# Mutating a nanobody against a Caldilineaceae nucleotidyltransferase domain protein

The target is a nucleotidyltransferase domain-containing protein from unclassified Caldilineaceae, possibly one domain of it.

Target sequence: MPFDTSVLDEAIERRSKRLEEERKRLFAQTISLLDKHSCHFGIRSAYIFGSLAQPRRFREHSDVDIAIETSRPELLTEAIGRFSSLLERDVDLVDLSVVPFADRIRREGVPWTPKSS

Starting nanobody binder, numbered sequentially like the target: QVQLVESGGGSVQAGGSLRLSCAASGKLDDDYVVGWFRQAPGKEREGVAALLIKYDVTYYADSVKGRFTVSLDNAKNTVYLQMNSLKPEDTALYYCAALSLRYISPLDPSRYSYWGQGTQVTVSA

Computed backbone of the complex, before any changes:
């Protein structure tokens, strides 16, 4: 008998849709954390990049990738821990001043800035 | 470049619903962020919700999460704010605003370049 893939196809589709909704939720949570904590960590600007920034590219174990311009680079490790704990997911937080692919991140990433005043 | 006109405001009892519309004169392509803002008497204008069109992401103020939903109808070039479970504290003049994607602070009114004239929402206890 020919193999019927309809059940598997539906399961793959439901998983893909769930992951896309999770991407959108996590993106919004990341913005909220940046809004709330940027002053404490000296974050002057940020770029959300990687699969979080790319519709339908987010996977079950994808990291949250954030690049920052910071006045307090000594707090980077603490910020990683705080954001990872609050998002309940691995966070890759990098300092734009020292990464070799900064130009690509600035071009392709989602540019966030703190509220004025 | 873009002109925005809000409509759909009115009076409703607490627990009720309203849908606001923001009709745009220019095409709202992927390069725009559309935000909804509100200002109650004696208070500062505050961000309510935003739609990041390029990323298909909606963002909400904590006070409205789960009650308000923003969406875009491309065919009508119109952004909607569906407001459910309305409370008296939602009473305000509501504004639609847009910015061309440069620097995202979704609920910061100072980042938005194009503004509508506002539509009044009044929620009775």
């Amino acid at each position: 008998m020919p193999f019927d893939t309809s059940v598997l196809d539906e399961a793959i589709e439901r998983r893909s849709k769930r992951l896309e909704e999770e991407r959108k939720r996590l993106f919004a949570q990341t913005i909220s954390l940046l809004d709330k904590h940027s002053c404490h960590f000296g974050i002057r600007s940020a770029y959300i990049f990687g699969s979080l920034a790319q519709p339908r590219r987010f996977r079950e174990h994808s990291d949250v990738d954030i690049a920052i311009e910071t006045s307090r680079p000594e707090l980077l490790t603490e910020a990683i821990g705080r954001f990872s704990s609050l998002l309940e997911r691995d966070v890759d937080l990098v300092d734009l001043s020292v990464v070799p692919f900064a130009d690509r991140i600035r071009r392709e990433g989602v540019p966030w800035t703190p509220k004025s005043s | 470049q873009v002109q925005l006109v809000e409509s759909g405001g009115g009076s409703v009892q607490a627990g009720g619903s309203l849908r606001l519309s923001c009709a745009a004169s220019g095409k709202l392509d992927d390069d725009y962020v559309v935000g909804w803002f509100r200002q109650a008497p004696g208070k500062e204008r505050e961000g309510v919700a935003a739609l990041l069109i390029k990323y298909d992401v909606t963002y909400y103020a904590d006070s409205v999460k789960g009650r308000f939903t923003v969406s875009l109808d491309n065919a009508k070039n119109t952004v909607y704010l569906q407001m459910n479970s309305l409370k008296p504290e939602d009473t305000a003049l509501y504004y639609c605003a847009a910015l061309s994607l440069r620097y995202i602070s979704p609920l910061d009114p100072s980042r938005y370049s194009y503004w509508g004239q506002g539509t009044q929402v009044t929620v009775s206890a």

All structures and binding outcomes here are computed, not measured.

## 1. What does S105Q + L107Q do in the binder's CDR3?

Result: Predicted binding is greatly reduced. Binder S105 packs against target T113, while the longer glutamine hydrogen-bonds to target D35 and the T113 backbone and rests on K115. Binder position 107 only grazes the target with either side chain. These contacts do not explain the loss.

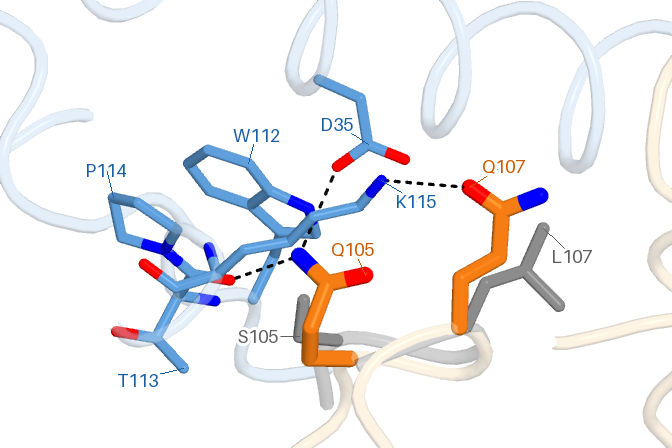
S105Q + L107Q near target D35, T113 and K115, with old side chains gray, new ones orange and target residues blue. Each close-up shows one of several predicted models, with close polar atoms joined by dashes; the discussion ignores those that don't recur across predictions.

## 2. How does S105P + R111L in CDR3 fare?

Result: The modelled interaction gets much weaker, with no reliable placement of the binder. Leucine cannot replace binder R111's hydrogen bonds to target S116 and the P114 backbone, and proline restricts the loop beside target T113. Either could contribute.

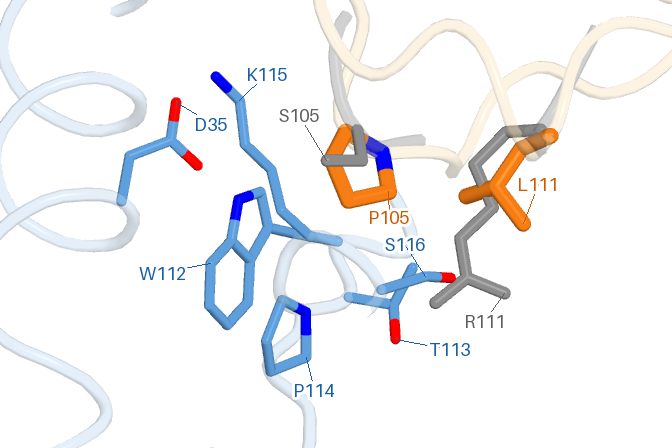
S105P + R111L laid onto the earlier pose, near target T113, P114 and S116.

## 3. What follows from Y55D + R111I, in CDR2 and CDR3?

Result: The pair is expected to reduce affinity sharply, and the binding pose is uncertain. Binder Y55 lies against target F27 and V110, a nonpolar patch that probably suits aspartate poorly. Isoleucine also removes R111's hydrogen-bonding group.

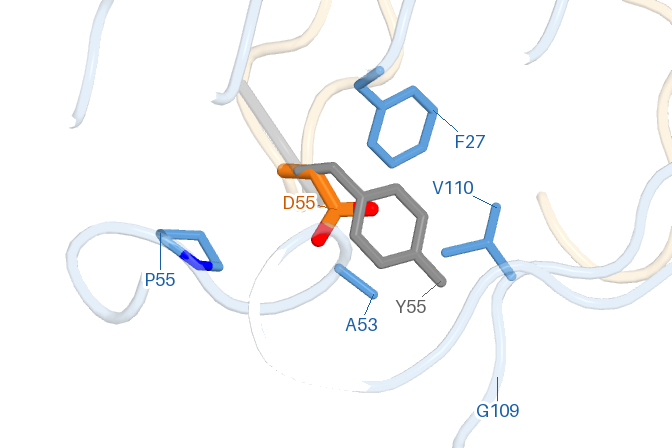
Y55D laid onto the earlier pose, beside target F27, A53 and V110.

## 4. What happens with L52Y + D56Y in CDR2?

Result: This is predicted to be very harmful, and no dependable pose emerges. Binder L52 touches target F27, where a ring may not fit as well. Replacing binder D56 relieves a like-charge approach to target E20 but sacrifices a salt bridge with K24.

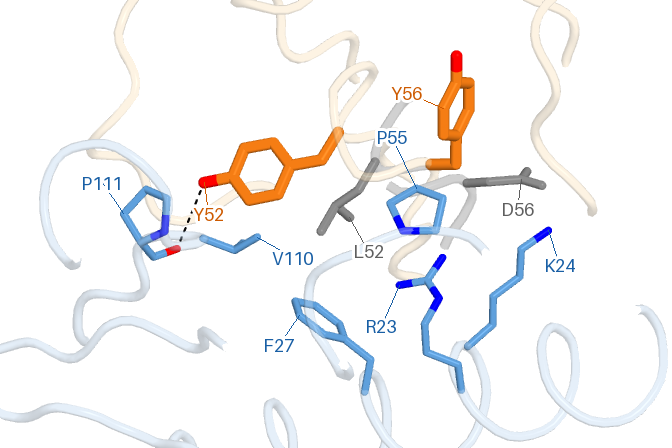
L52Y + D56Y near target R23, K24 and F27.

## 5. How does CDR2 respond to D56S + Y59F?

Result: Predicted binding is greatly reduced, leaving the binder's position unresolved. Serine lacks the charge to pair with target K24. Binder Y59 covers the target helix at A28, I31 and S32 and hydrogen-bonds to D35; phenylalanine retains the ring but lacks the hydroxyl.

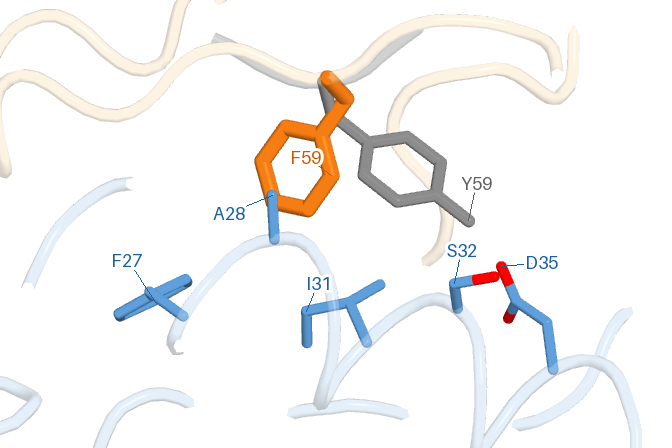
Y59F beside target A28, I31, S32 and D35.

## 6. What about D56G + Y59R at the same positions?

Result: The modelled interaction again gets far weaker, without a trustworthy pose. Arginine could in principle pair with target D35, but it replaces the ring lying on the helix. Every variant at binder position 56 so far removes its charge, suggesting that the K24 salt bridge matters, though none tests this alone.

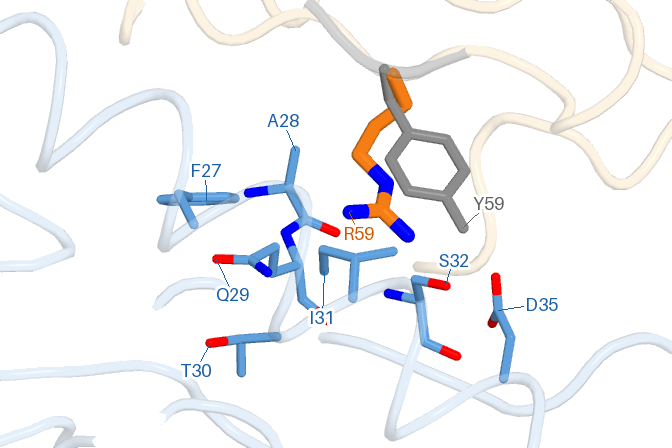
Y59R laid onto the earlier pose, near target A28, I31 and D35.

## 7. What is the effect of Y55L + R102K, in CDR2 and CDR3?

Result: Predicted binding is improved, and both mutations carry forward in the best design so far. Binder L55 keeps tyrosine's backbone hydrogen bond to target R23 and its packing on F27 and V110, and adds A53. Leucine may fit this nonpolar patch more snugly.

Binder position 102 only brushes target P111 before and after. Elsewhere, binder D56 no longer sits close to target E20, and L52 loses contact with F27. The gain cannot be assigned to either mutation alone.

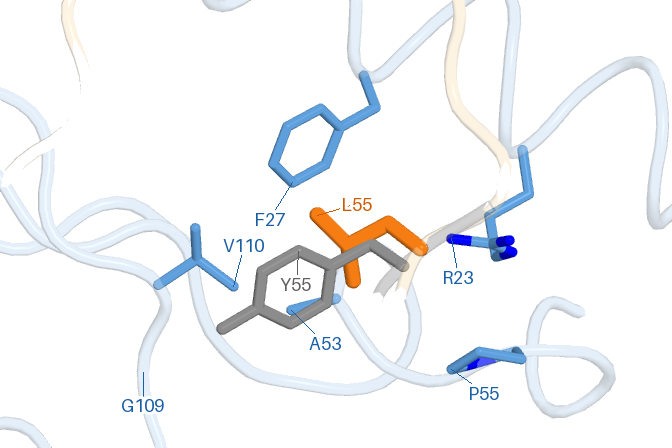
Y55L among target R23, F27, A53 and V110.

## 8. Where does Y59Q + I104Y, in CDR2 and CDR3, lead?

Result: It is expected to reduce affinity greatly, and the binder has no convincing pose. Glutamine removes the ring from the target helix. Binder I104 packs on target V110 and forms backbone-to-backbone hydrogen bonds with P111 and T113, an arrangement that a bulkier tyrosine might disturb.

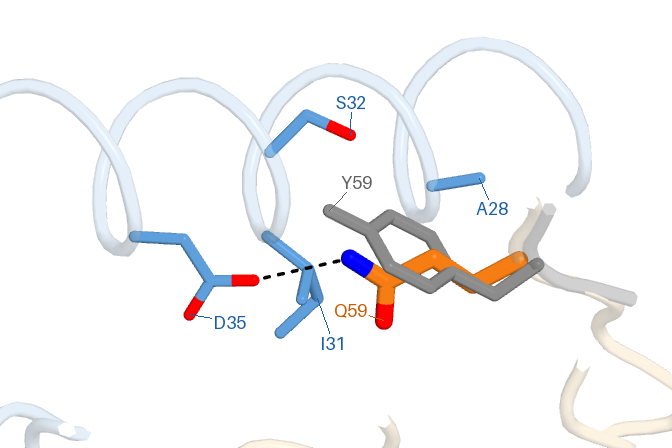
Y59Q beside target A28, I31 and D35.

## 9. What does Y103L + S110I do in CDR3?

Result: The modelled interaction gets weaker. Binder Y103 touches target P111 and T113, whereas leucine reaches only T113. Binder position 110 trades its hydrogen bond to target S116 for packing. Binder R111 gains a hydrogen bond to T113, apparently too little to compensate.

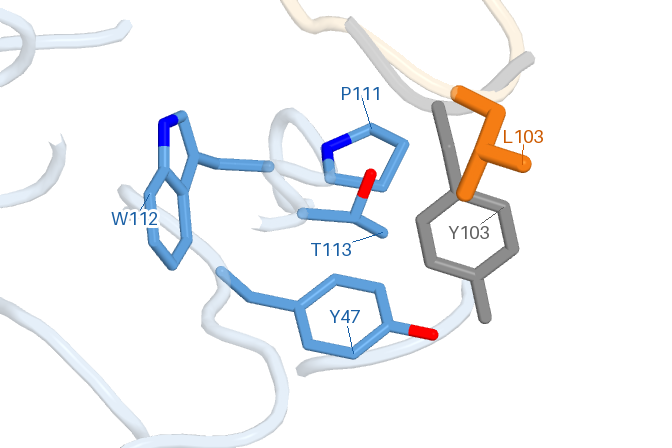
Y103L near target P111, W112 and T113.

## 10. And Y103W + S110Y at those positions?

Result: The pair is predicted to be helpful and joins the best design so far. Binder W103 retains target P111 and T113 and spreads onto the strand residues S45, Y47 and W112. Binder Y110 packs against target S116 in place of serine's hydrogen bond.

Variant 9 gives up that bond too, so the broader ring at 103 is a plausible reason for the opposite outcomes, although Y110 may contribute.

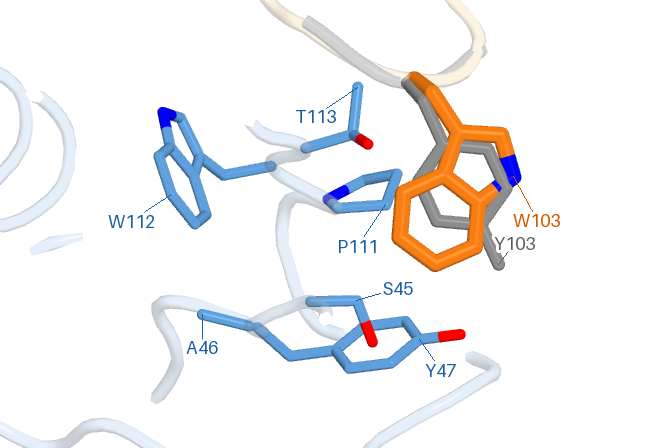
Y103W beside target S45, Y47, P111 and W112.

## 11. How does W103Y + P106L in CDR3 compare?

Result: Predicted binding is reduced by a wide margin. The restored tyrosine only skims target P111 and T113, losing tryptophan's wider coverage. Binder L106 still touches target I31 but lacks proline's rigidity. Binder L55 also exchanges target V110 for P55. The loss fits a preference for tryptophan, without isolating it.

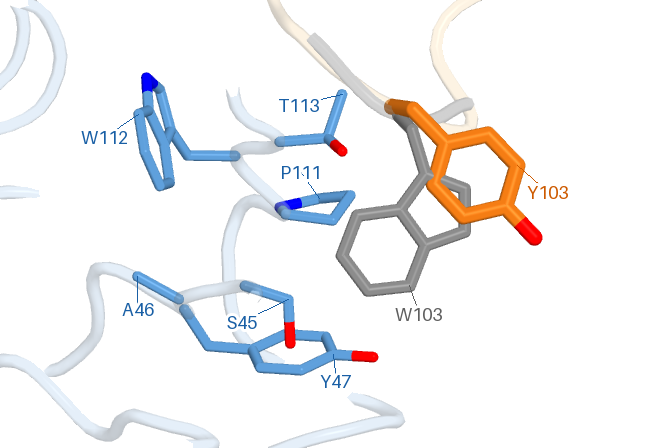
W103Y near target Y47, P111 and T113.

## 12. What comes of L101S + S105N in CDR3?

Result: These mutations are expected to enhance affinity, and both enter the best design so far. Binder position 101 has no lasting target contact either way. Binder N105 keeps serine's hydrogen bond to the target T113 backbone, adds one to D35, and packs on K115 instead of T113.

Glutamine makes the same contacts in variant 1, so these alone cannot explain the gain. Asparagine's shorter reach may fit better, but the accompanying mutations and backgrounds also differ.

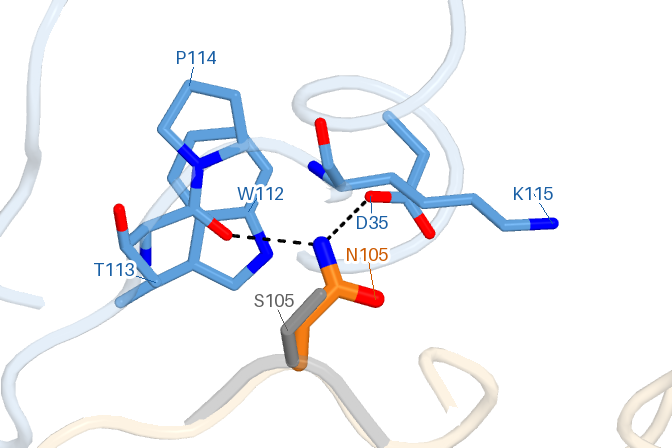
S105N near target D35, T113 and K115.

## 13. What happens with L52Y + I104R, in CDR2 and CDR3?

Result: The modelled interaction gets much weaker. Binder Y52 touches target V110 as well as leucine's partner F27. Binder R104, however, loses isoleucine's packing on target V110 and W112 and the backbone bond to P111, keeping only the bond to T113.

Binder W103 also loses target P111 and W112, and binder R111 stops packing on T113. A long, charged side chain may loosen CDR3 from the strand, though L52Y could share responsibility.

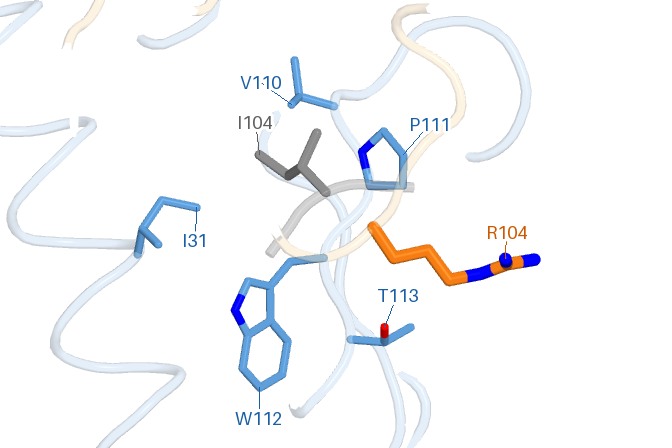
I104R near target V110, P111, W112 and T113.

## 14. What does L55P + T58Y do in CDR2?

Result: The pair is predicted to be very harmful, and the pose becomes unclear. Proline may distort the binder backbone that hydrogen-bonds to target R23, and offers less reach toward F27, A53 and V110. Binder T58 only grazes target A28, so tyrosine's effect there is hard to judge.

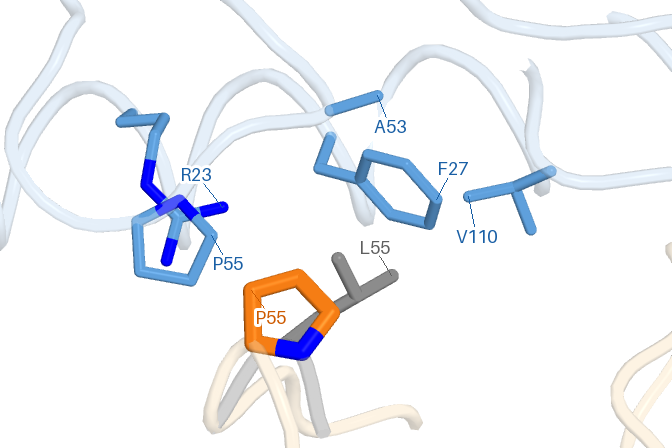
L55P laid onto the earlier pose, near target R23, F27 and V110.

## 15. How does K54I + K102F, in CDR2 and CDR3, fare?

Result: Predicted binding is sharply reduced, with no settled pose. Binder K54 scarcely reaches target P55, while K102 now rests against target P111. Both positive charges give way to nonpolar groups, but these modest contacts do not explain so large a loss.

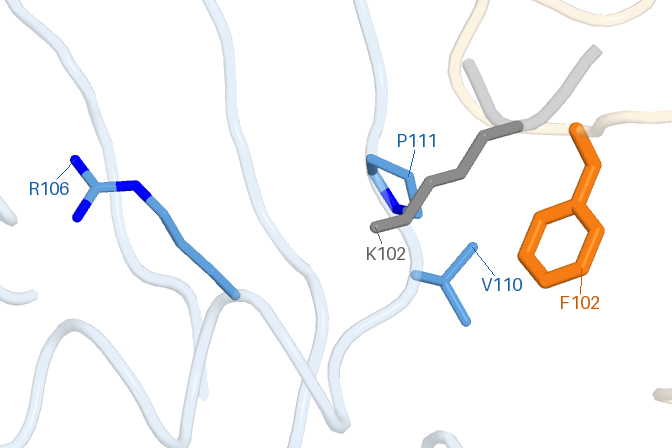
K102F laid onto the earlier pose, near target R106, V110 and P111.

## 16. What is the effect of L55I + Y59F in CDR2?

Result: This is expected to reduce affinity. Binder I55 keeps target F27 and the backbone bond to R23 but loses A53 and V110, perhaps because it branches closer to the backbone. Binder F59 keeps target A28 and I31 and exchanges S32 for F27. Y59 has no hydrogen bond to target D35 in the best design so far, so losing that bond is not the explanation.

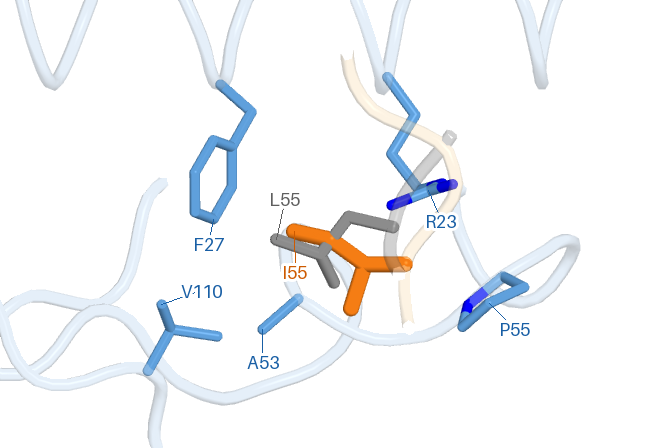
L55I beside target R23, F27, A53 and V110.

## Which design is best overall?

Variant 12, carrying Y55L + L101S + R102K + Y103W + S105N + S110Y, has greatly improved predicted binding over the start and a confidently modelled interface.

Final sequence: QVQLVESGGGSVQAGGSLRLSCAASGKLDDDYVVGWFRQAPGKEREGVAALLIKLDVTYYADSVKGRFTVSLDNAKNTVYLQMNSLKPEDTALYYCAALSSKWINPLDPYRYSYWGQGTQVTVSA

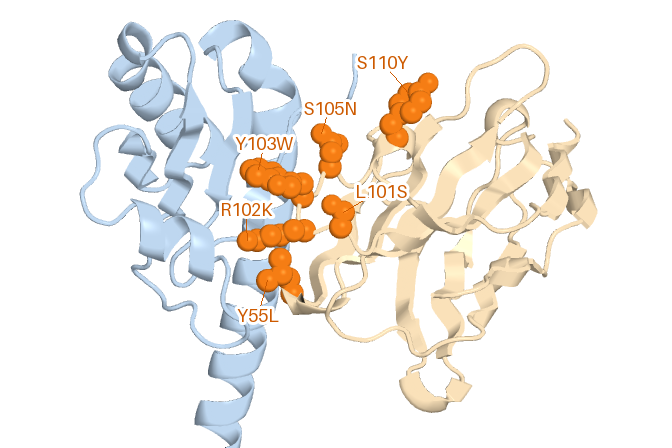
The final complex, with the target pale blue, the binder pale orange and the changed side chains as orange spheres.

## What does this target want from a binder?

Because mutations come in pairs, individual preferences are inferences. Along the target helix, the predictions favor nonpolar CDR2 side chains around F27: L52, V57 and especially L55, which also reaches target A53 and V110. They favor tyrosine at binder position 59 over target A28, I31 and S32, and retain acidic D56 and D62 opposite target K24 and K36.

In CDR3, they favor a broad tryptophan at 103 over the target strands, and isoleucine at 104 with its backbone paired to target P111 and T113. A short amide at 105 links target D35 and T113, while binder P106 rests on target I31. Binder D108, Y110 and R111 hold the target's tail from T113 to S116.

The predictions argue against removing the charge at binder position 56, shrinking 103, placing tyrosine at 52, tyrosine or arginine at 104, or aspartate or proline at 55. They also disfavor the nonpolar replacements tried at 54, 102 and 111.